How do you hold on to a protein surface where greasy side chains sit right beside charged ones? That is the problem posed by this largely helical site on an antibiotic biosynthesis monooxygenase from Alcaligenaceae. Methionines and phenylalanines lie among arginines, histidines and glutamates, and a binder must cover the first group without stranding the second away from water.

Here is the target: MFVNLIYFPEIKKGKEEAFLAWFDESNRRLSSFPGFVRRTLLEPVSAGQYVGLIEHASKKTFMDMHHSPTQAELRMLGRSIFDGEPDPQFYEIVRGV

And here is our starting binder, a nanobody: QVQLVESGGGLVQAGGSLRLSCAASGSIFSINIMGWYRQAPGKQRELVAAITSGGVTIYADSVKGRFTISRDNAKNTVYLQMNSLKPGDTAVYYCNLLQYEDLPYKDYWGQGTQVTVSS

Co-folded model of the target and the binder:
Amino acid sequence: MFVNLIYFPEIKKGKEEAFLAWFDESNRRLSSFPGFVRRTLLEPVSAGQYVGLIEHASKKTFMDMHHSPTQAELRMLGRSIFDGEPDPQFYEIVRGV
Amino acid sequence: QVQLVESGGGLVQAGGSLRLSCAASGSIFSINIMGWYRQAPGKQRELVAAITSGGVTIYADSVKGRFTISRDNAKNTVYLQMNSLKPGDTAVYYCNLLQYEDLPYKDYWGQGTQVTVSS
């Protein structure tokens, strides 16, 4: 199981609703790709940043989606929302229940 | 290693035009985004326009209809045609290359070129 934790930077003033809509649209468009498992948006309980939790069957299926024109369009649309760049961190699940 | 060299900036009267160019050299992967950002004194750097290696474009609302981004993939060069320039377009314009063919992503910036629009 391949995991991408995306740490989103500060959202531009007045753009929070656009950010949530953009994440929902990303979920809708990216969920049809082979190897898709789940996409979840985490809101900080206290101070902090939004985190996207993206799960795919493998690194290969993630990279196939990542290289798609769909992902490229969504990534560029997201650039108008943030003060900075999203910070993706990548993991393999090694233990769980 | 990647280097970005911007050119085409300068002084122009309001209503005029400029064409910016940015040439990327070095280890350039085929899956990337090139774009233009600008920063006016005392303001944050903002996206102006971006284009993927596949030709998908996006524009800031403030420049739609006036600016056109294009690229030549064979030359790894991105262009920004700026028409109907306004004093509010005065800024340093930075070229950006984001390579995302593999992980981690690689993000590169040019040194900037000054655009000054006089009234």
């Amino acid at each position: 199981m391949f995991v991408n934790l995306i740490y989103f930077p500060e959202i531009k003033k007045g753009k929070e609703e656009a950010f949530l809509a953009w994440f929902d649209e990303s979920n809708r468009r990216l969920s049809s790709f082979p190897g898709f498992v789940r996409r979840t948006l985490l809101e900080p309980v206290s101070a902090g940043q939004y985190v996207g939790l993206i799960e795919h069957a493998s690194k290969k299926t993630f990279m196939d989606m990542h290289h798609s024109p769909t992902q490229a369009e969504l990534r560029m649309l997201g650039r108008s929302i943030f003060d900075g760049e999203p910070d993706p961190q990548f993991y393999e699940i090694v233990r769980g229940v | 290693q990647v280097q970005l060299v911007e050119s085409g900036g300068g002084l122009v009267q309001a209503g005029g035009s400029l064409r910016l160019s940015c040439a990327a050299s070095g280890s350039i992967f085929s899956i990337n985004i090139m774009g233009w950002y600008r920063q006016a004194p005392g303001k944050q750097r903002e996206l102006v326009a971006a284009i993927t290696s596949g030709g998908v474009t996006i524009y800031a609302d403030s420049v739609k209809g006036r600016f056109t981004i294009s690229r030549d993939n064979a030359k790894n060069t991105v262009y920004l045609q700026m028409n109907s320039l306004k004093p509010g377009d005065t800024a340093v314009y930075y070229c950006n290359l984001l390579q995302y063919e593999d992980l981690p992503y690689k993000d590169y910036w040019g040194q900037g070129t000054q655009v000054t629009v006089s009234s």

Residues are numbered sequentially along each chain, with no antibody numbering scheme. All the structures and binding effects are computed, and none has been tested by experiment. A script chooses the mutations, always in the binder, and each variant is built on the best design so far and compared with it.

## V56->I

Once V56->I is in the sequence, predicted affinity is about the same. In CDR2, valine rests against target E73, whereas the longer isoleucine meets target P69, and binder Y37 picks up target M76. The reshuffle brings no clear advantage, so valine stays.

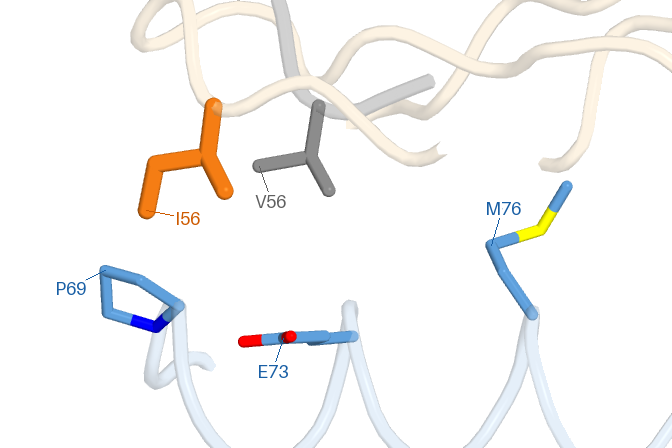
V56->I near target P69, E73 and M76, with the old side chain gray, the new one orange and target residues blue. Dashes in these pictures mark polar contacts in a single prediction; only those that persist from model to model count as bonds in the text.

## L103->R

Grafting L103->R onto the best design so far is predicted to loosen its grip. This CDR3 leucine nestles against target M63 and F90, and with arginine no reliable binding pose emerges. A charge is probably a poor match for those nonpolar partners. We keep leucine.

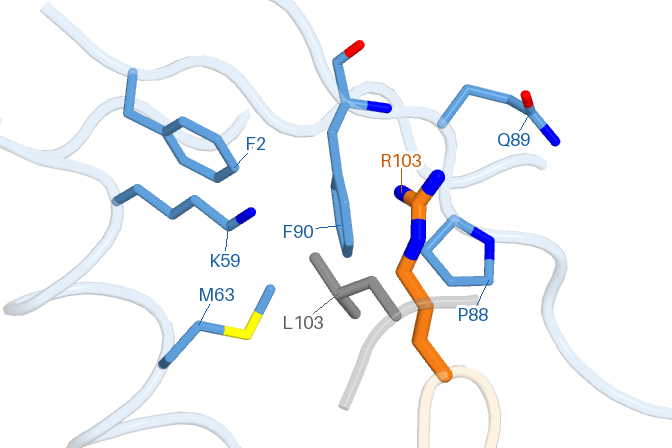
L103->R among target F2, K59, M63, P88, Q89 and F90.

## T52->M

Applied to the best design so far, T52->M is computed to be neutral for binding. The CDR2 threonine only grazes target A72. Methionine reaches both P69 and A72 on the target, and binder L103 adds target H66. More contact need not mean better binding, and threonine remains.

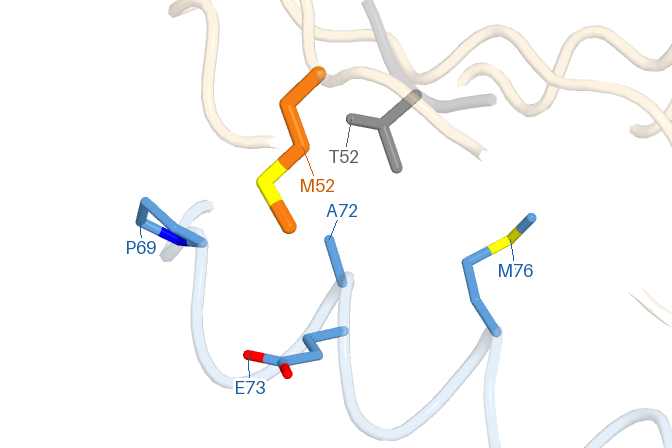
T52->M beside target P69, A72, E73 and M76.

## A50->M and I51->L

Together, the A50->M and I51->L mutations compromise predicted affinity. In CDR2, A50 touches target M76, while I51 has no consistent target partner. The variant cannot be placed with confidence and is dropped. Methionine may crowd a space that suits alanine, but we cannot separate the two changes.

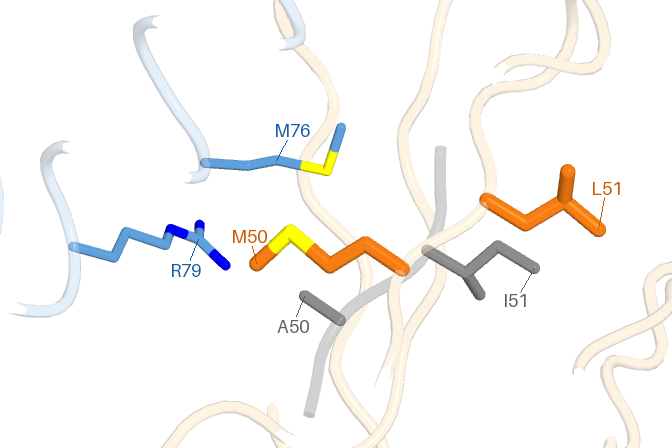
A50->M and I51->L with target M76 and R79.

## I31->N and L98->W

Set against the best design so far, the variant with I31->N and L98->W is predicted to bind worse. Beforehand, I31 in CDR1 leans on target H67, and L98 in CDR3 on target R75. Afterwards, the pose is uncertain. Either the new polarity or the new bulk could be responsible, and neither mutation is kept.

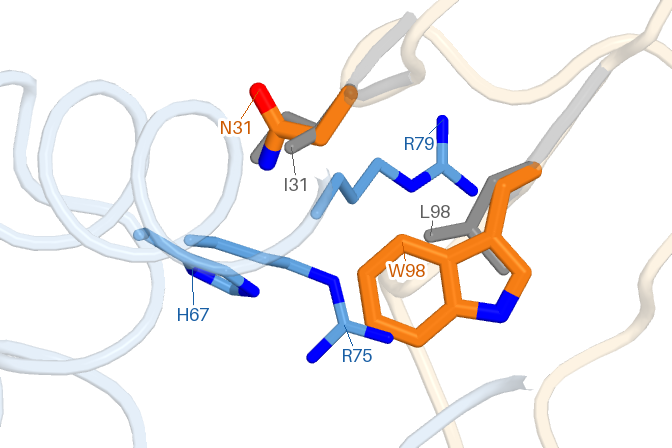
I31->N and L98->W laid onto the earlier pose, near target H67, R75 and R79.

## I31->P

With I31->P in place, affinity is expected to be lower. Isoleucine offers a nonpolar surface to the ring of target H67, and the proline variant has no dependable pose. Proline has less reach and constrains the backbone, either of which might disturb that fit. Isoleucine stays.

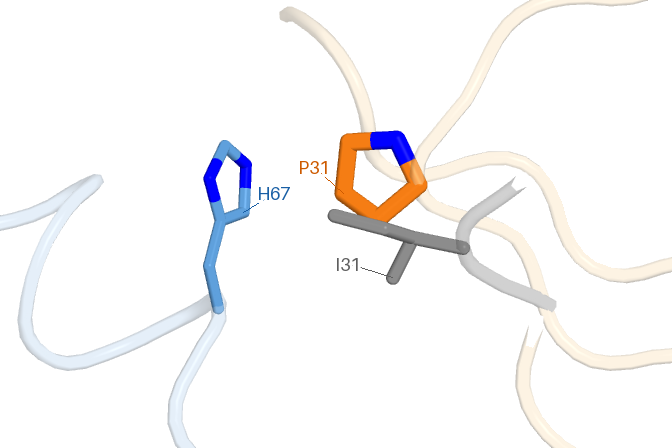
I31->P next to target H67.

## I58->L

Grafting on I58->L leaves the modelled grip essentially unchanged. Either isomer at this CDR2 position covers target M76 and L77, although binder Y105 slips away from target P88. The patch seems tolerant of where the side chain branches. We continue with isoleucine.

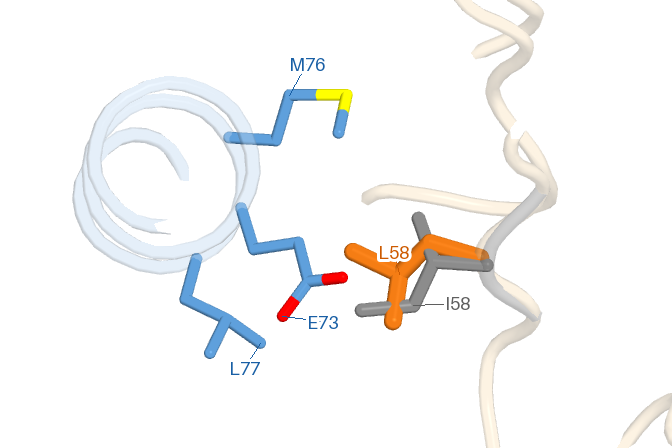
I58->L by target E73, M76 and L77, with the old binder laid onto the new pose.

## T52->S and N96->F

Applied together, T52->S and N96->F are predicted to disfavor binding. Binder T52 hardly reaches target A72, but N96 in CDR3 makes a hydrogen bond to target R79, which phenylalanine cannot reproduce. That is a plausible cause, though with two changes and no trustworthy pose it remains a guess. Both are discarded.

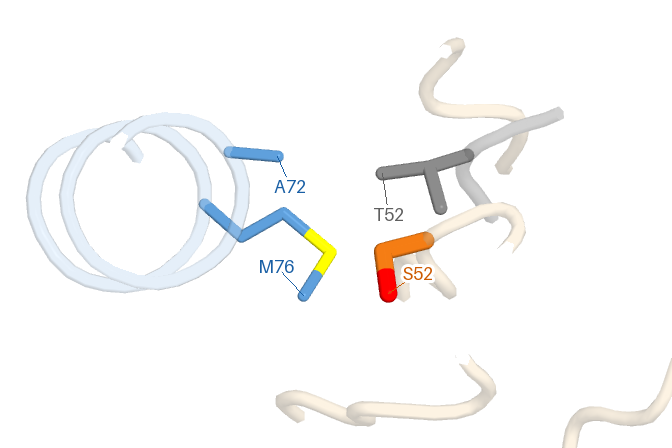
T52->S with target A72 and M76.

## E101->Q

The E101->Q mutation spares predicted affinity. This CDR3 residue hydrogen-bonds to target H67 through its backbone, and glutamine does the same. That likely explains why removing the side chain's charge matters so little. With nothing gained, glutamate stays.

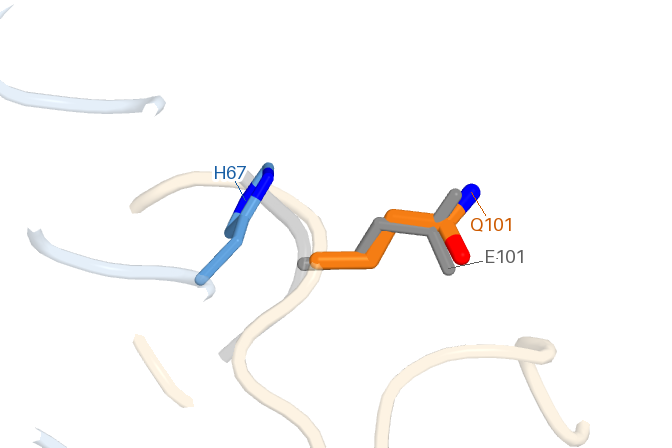
E101->Q alongside target H67.

## L103->E

Compared with the best design so far, the L103->E variant is judged worse in predicted binding. Leucine's contact with target M63 and F90 gives way to an unresolved pose. Both signs of charge have now fared badly here, suggesting that the patch wants a hydrophobic partner, and leucine is retained.

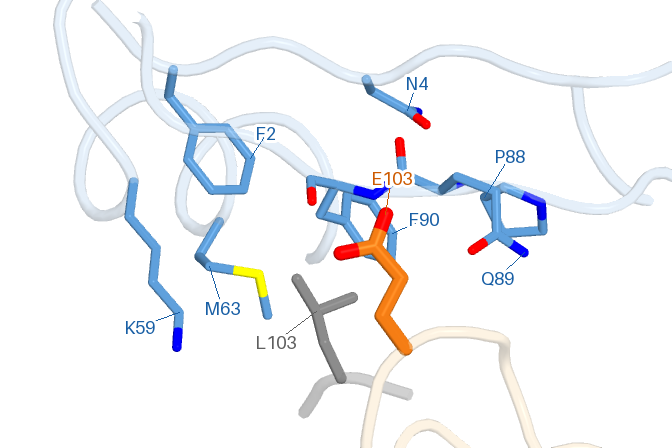
L103->E laid onto the earlier pose, among target residues including K59, M63, P88 and F90.

## T52->I

Once T52->I is introduced, computed affinity stays about level. Like methionine, isoleucine turns a glancing touch on target A72 into packing against target P69 and A72. Covering this spot appears to earn little, so we keep threonine.

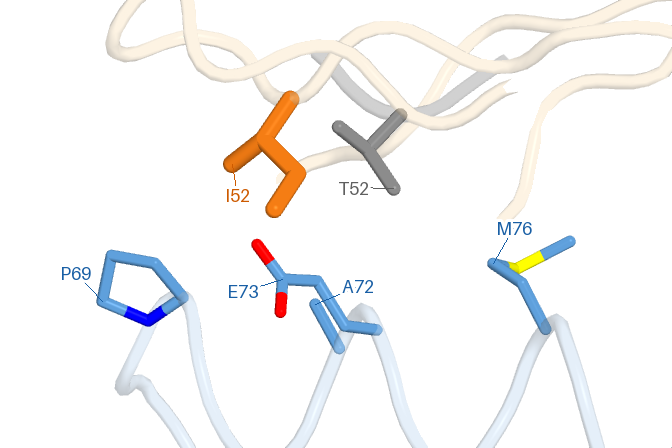
T52->I facing target P69, A72, E73 and M76.

## N96->W

Putting N96->W into the best design so far loosens its predicted grip. Asparagine hydrogen-bonds to target R79, while the tryptophan variant finds no convincing pose. This time position 96 changes alone, which strengthens the inference that a large ring cannot stand in for the small polar amide. Asparagine remains.

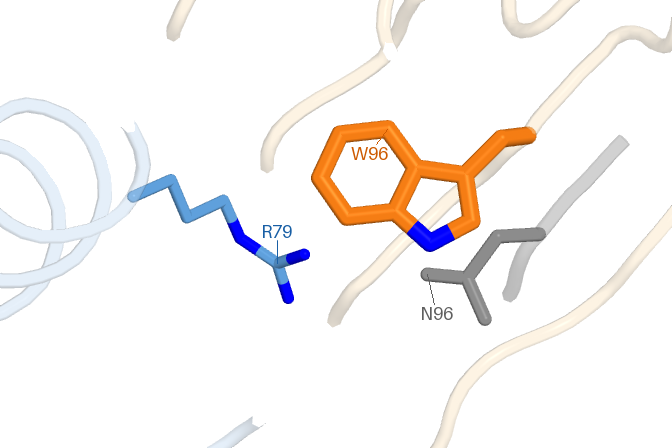
N96->W beside target R79.

## L98->Y

Applied to the best design so far, L98->Y is predicted to favor binding. Leucine simply lies against target R75; tyrosine keeps that contact and adds a hydrogen bond to it. An aromatic ring with a polar tip is a natural partner for arginine's long chain and flat, charged end. Elsewhere, binder L103 trades target M63 for P88, and binder D107 meets target E85. We carry Y98 forward.

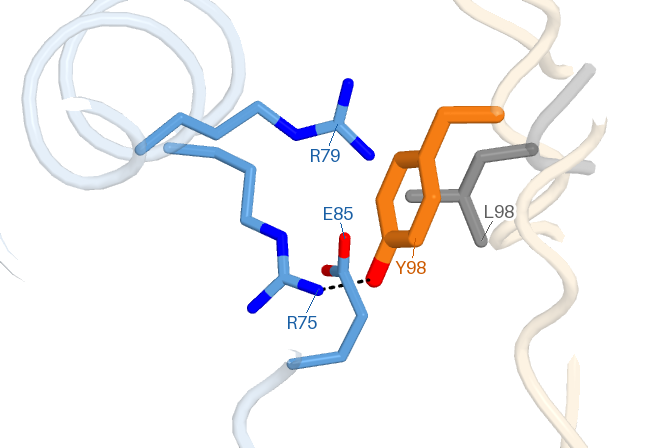
L98->Y with target R75, R79 and E85.

## I31->Q

The I31->Q mutation severely compromises predicted affinity. Where isoleucine sits against target H67, glutamine leaves the binder without a credible pose. Taken with the proline result, this suggests that isoleucine's shape and nonpolar character both matter, and we leave it in place.

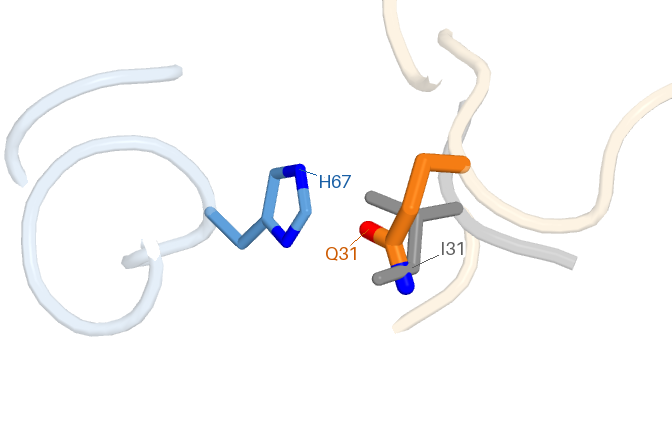
I31->Q near target H67.

## I58->V and Y98->F

Weighed against the best design so far, the variant with I58->V and Y98->F is roughly equivalent in modelled binding. Valine still covers target M76 and L77, and binder T52 gains target M76. Phenylalanine stays against target R75 but loses the hydrogen bond. So the ring may matter more than the hydroxyl, although the accompanying mutation could mask a cost. We keep I58 and Y98.

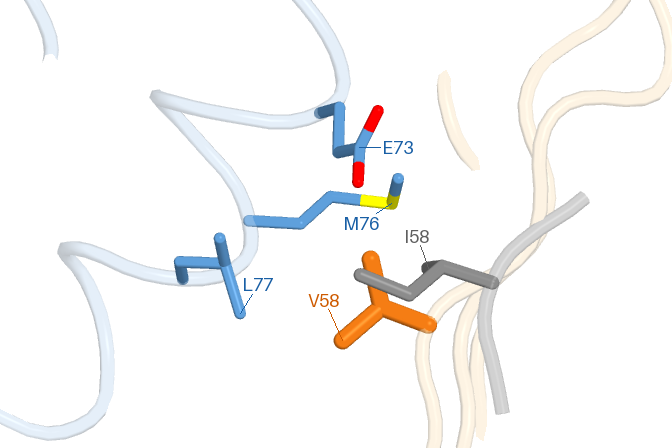
I58->V with target E73, M76 and L77.

## Y105->I

Once Y105->I is in the sequence, expected affinity is far lower. This CDR3 tyrosine hydrogen-bonds to target H66 and presses against both that histidine and target P88. Isoleucine yields no reliable pose, perhaps because it has neither a broad ring nor a polar group. The mutation is dropped.

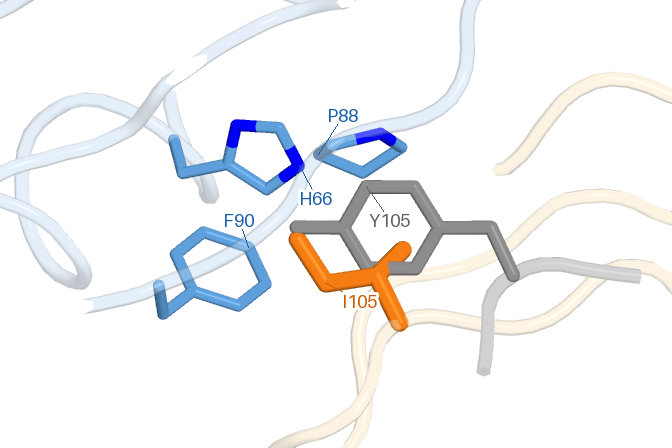
Y105->I among target H66, P88 and F90.

## Y100->L and D102->V

Grafting on Y100->L and D102->V greatly loosens the predicted grip. In CDR3, Y100 lies against target H66 and H67, while D102 forms a salt bridge with target K59 and touches target M63. The variant gives up a ring and a charge at once, and its pose is uncertain. Either loss could be responsible, and neither change is kept.

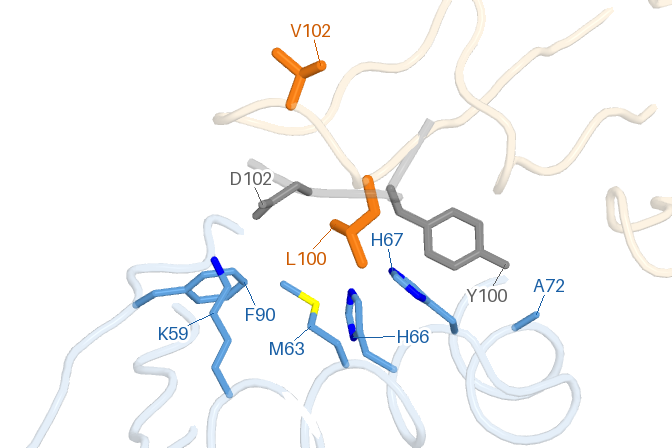
Y100->L and D102->V laid onto the earlier pose, near target K59, M63, H66, H67, A72 and F90.

## I58->L and Y105->W

Applied as a pair, I58->L and Y105->W favor binding in the prediction. Leucine preserves the contacts with target M76 and L77. Tryptophan settles against target A72 and R75, where tyrosine had engaged target H66 and P88, and the pose shifts. Binder I31 moves from target H67 to P69, and binder T52 gains target E73 and M76. Meanwhile, binder V56 leaves target P69, and Y98 stops packing against target R75.

Since I58->L alone was neutral, the larger ring is the likelier source of the gain, though that comparison used an earlier design. Both mutations go forward.

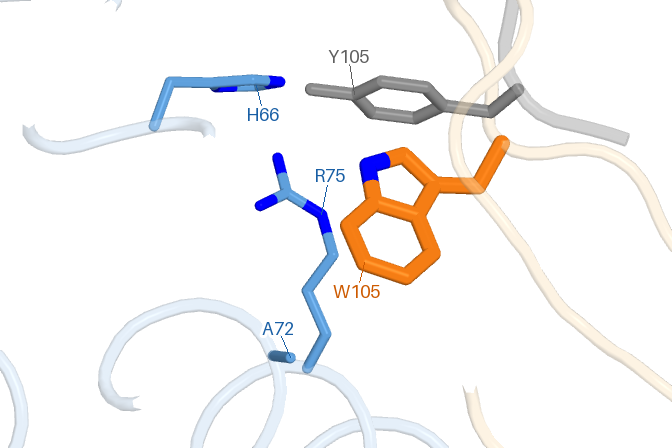
Y105->W by target H66, A72 and R75, with the old binder laid onto the new pose.

## P104->L

The P104->L mutation greatly boosts predicted affinity. Proline in CDR3 touches target E85, whereas leucine meets target P88, a better chemical match for a nonpolar side chain. Contacts also appear farther away: binder I33 with target A72, binder V56 with target M76, and binder Y100 with target M63. Releasing proline's backbone constraint may let the whole binder seat more closely. We keep L104.

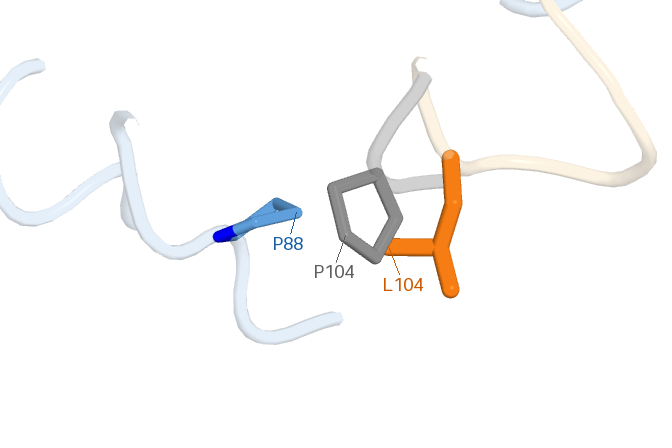
P104->L beside target P88, with the old binder laid onto the new pose.

## What this target wants

The best design overall combines I58->L, L98->Y, P104->L and Y105->W. It is predicted to bind far better than the start, with a confidently modelled interface.

Here is its sequence: QVQLVESGGGLVQAGGSLRLSCAASGSIFSINIMGWYRQAPGKQRELVAAITSGGVTLYADSVKGRFTISRDNAKNTVYLQMNSLKPGDTAVYYCNLYQYEDLLWKDYWGQGTQVTVSS

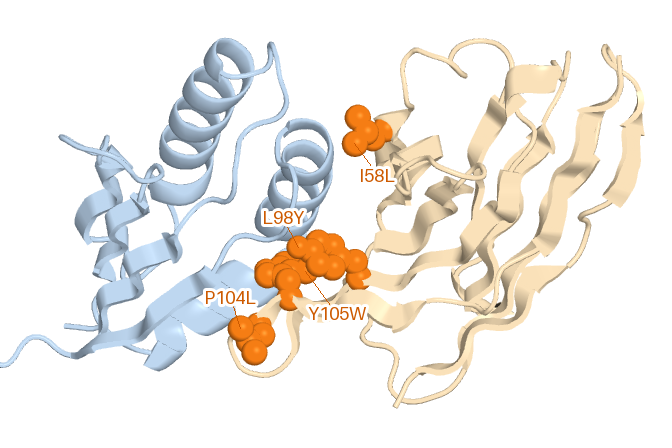
The whole final complex, with the target pale blue, the binder pale orange and side chains that differ from the start as orange spheres.

The predictions favor a mostly nonpolar cover for target M76, supplied by binder I33, A50, T52, V56 and L58. Position 58 accepts several branched hydrophobic residues, and extra bulk at 52 or 56 brings no evident benefit. Isoleucine is favored at binder position 31, which ends up on target P69.

In CDR3, they favor leucine at 103, against target K59, F62, M63 and F90, and at 104, against target P88. Aromatic rings suit the arginines and histidines. In the final model, binder Y98 hydrogen-bonds to target R75 and E85, binder Y100 covers target M63, H66 and H67, and binder W105 hydrogen-bonds to target H66 while lying against target Q71, A72 and R75. Target R79 takes polar partners, with a hydrogen bond to binder N96 and a salt bridge to binder D107, although that aspartate also sits near the like charge of target E85.

On the binder, the predictions argue against a charge at 103, a bulky ring at 96, proline or glutamine at 31, and isoleucine at 105. Enlarging A50 or replacing Y100 and D102 also looks risky, though that evidence comes only from paired mutations. What they favor overall is aliphatic side chains on the greasy patches, rings along the arginines and histidines, and polar partners for the charges.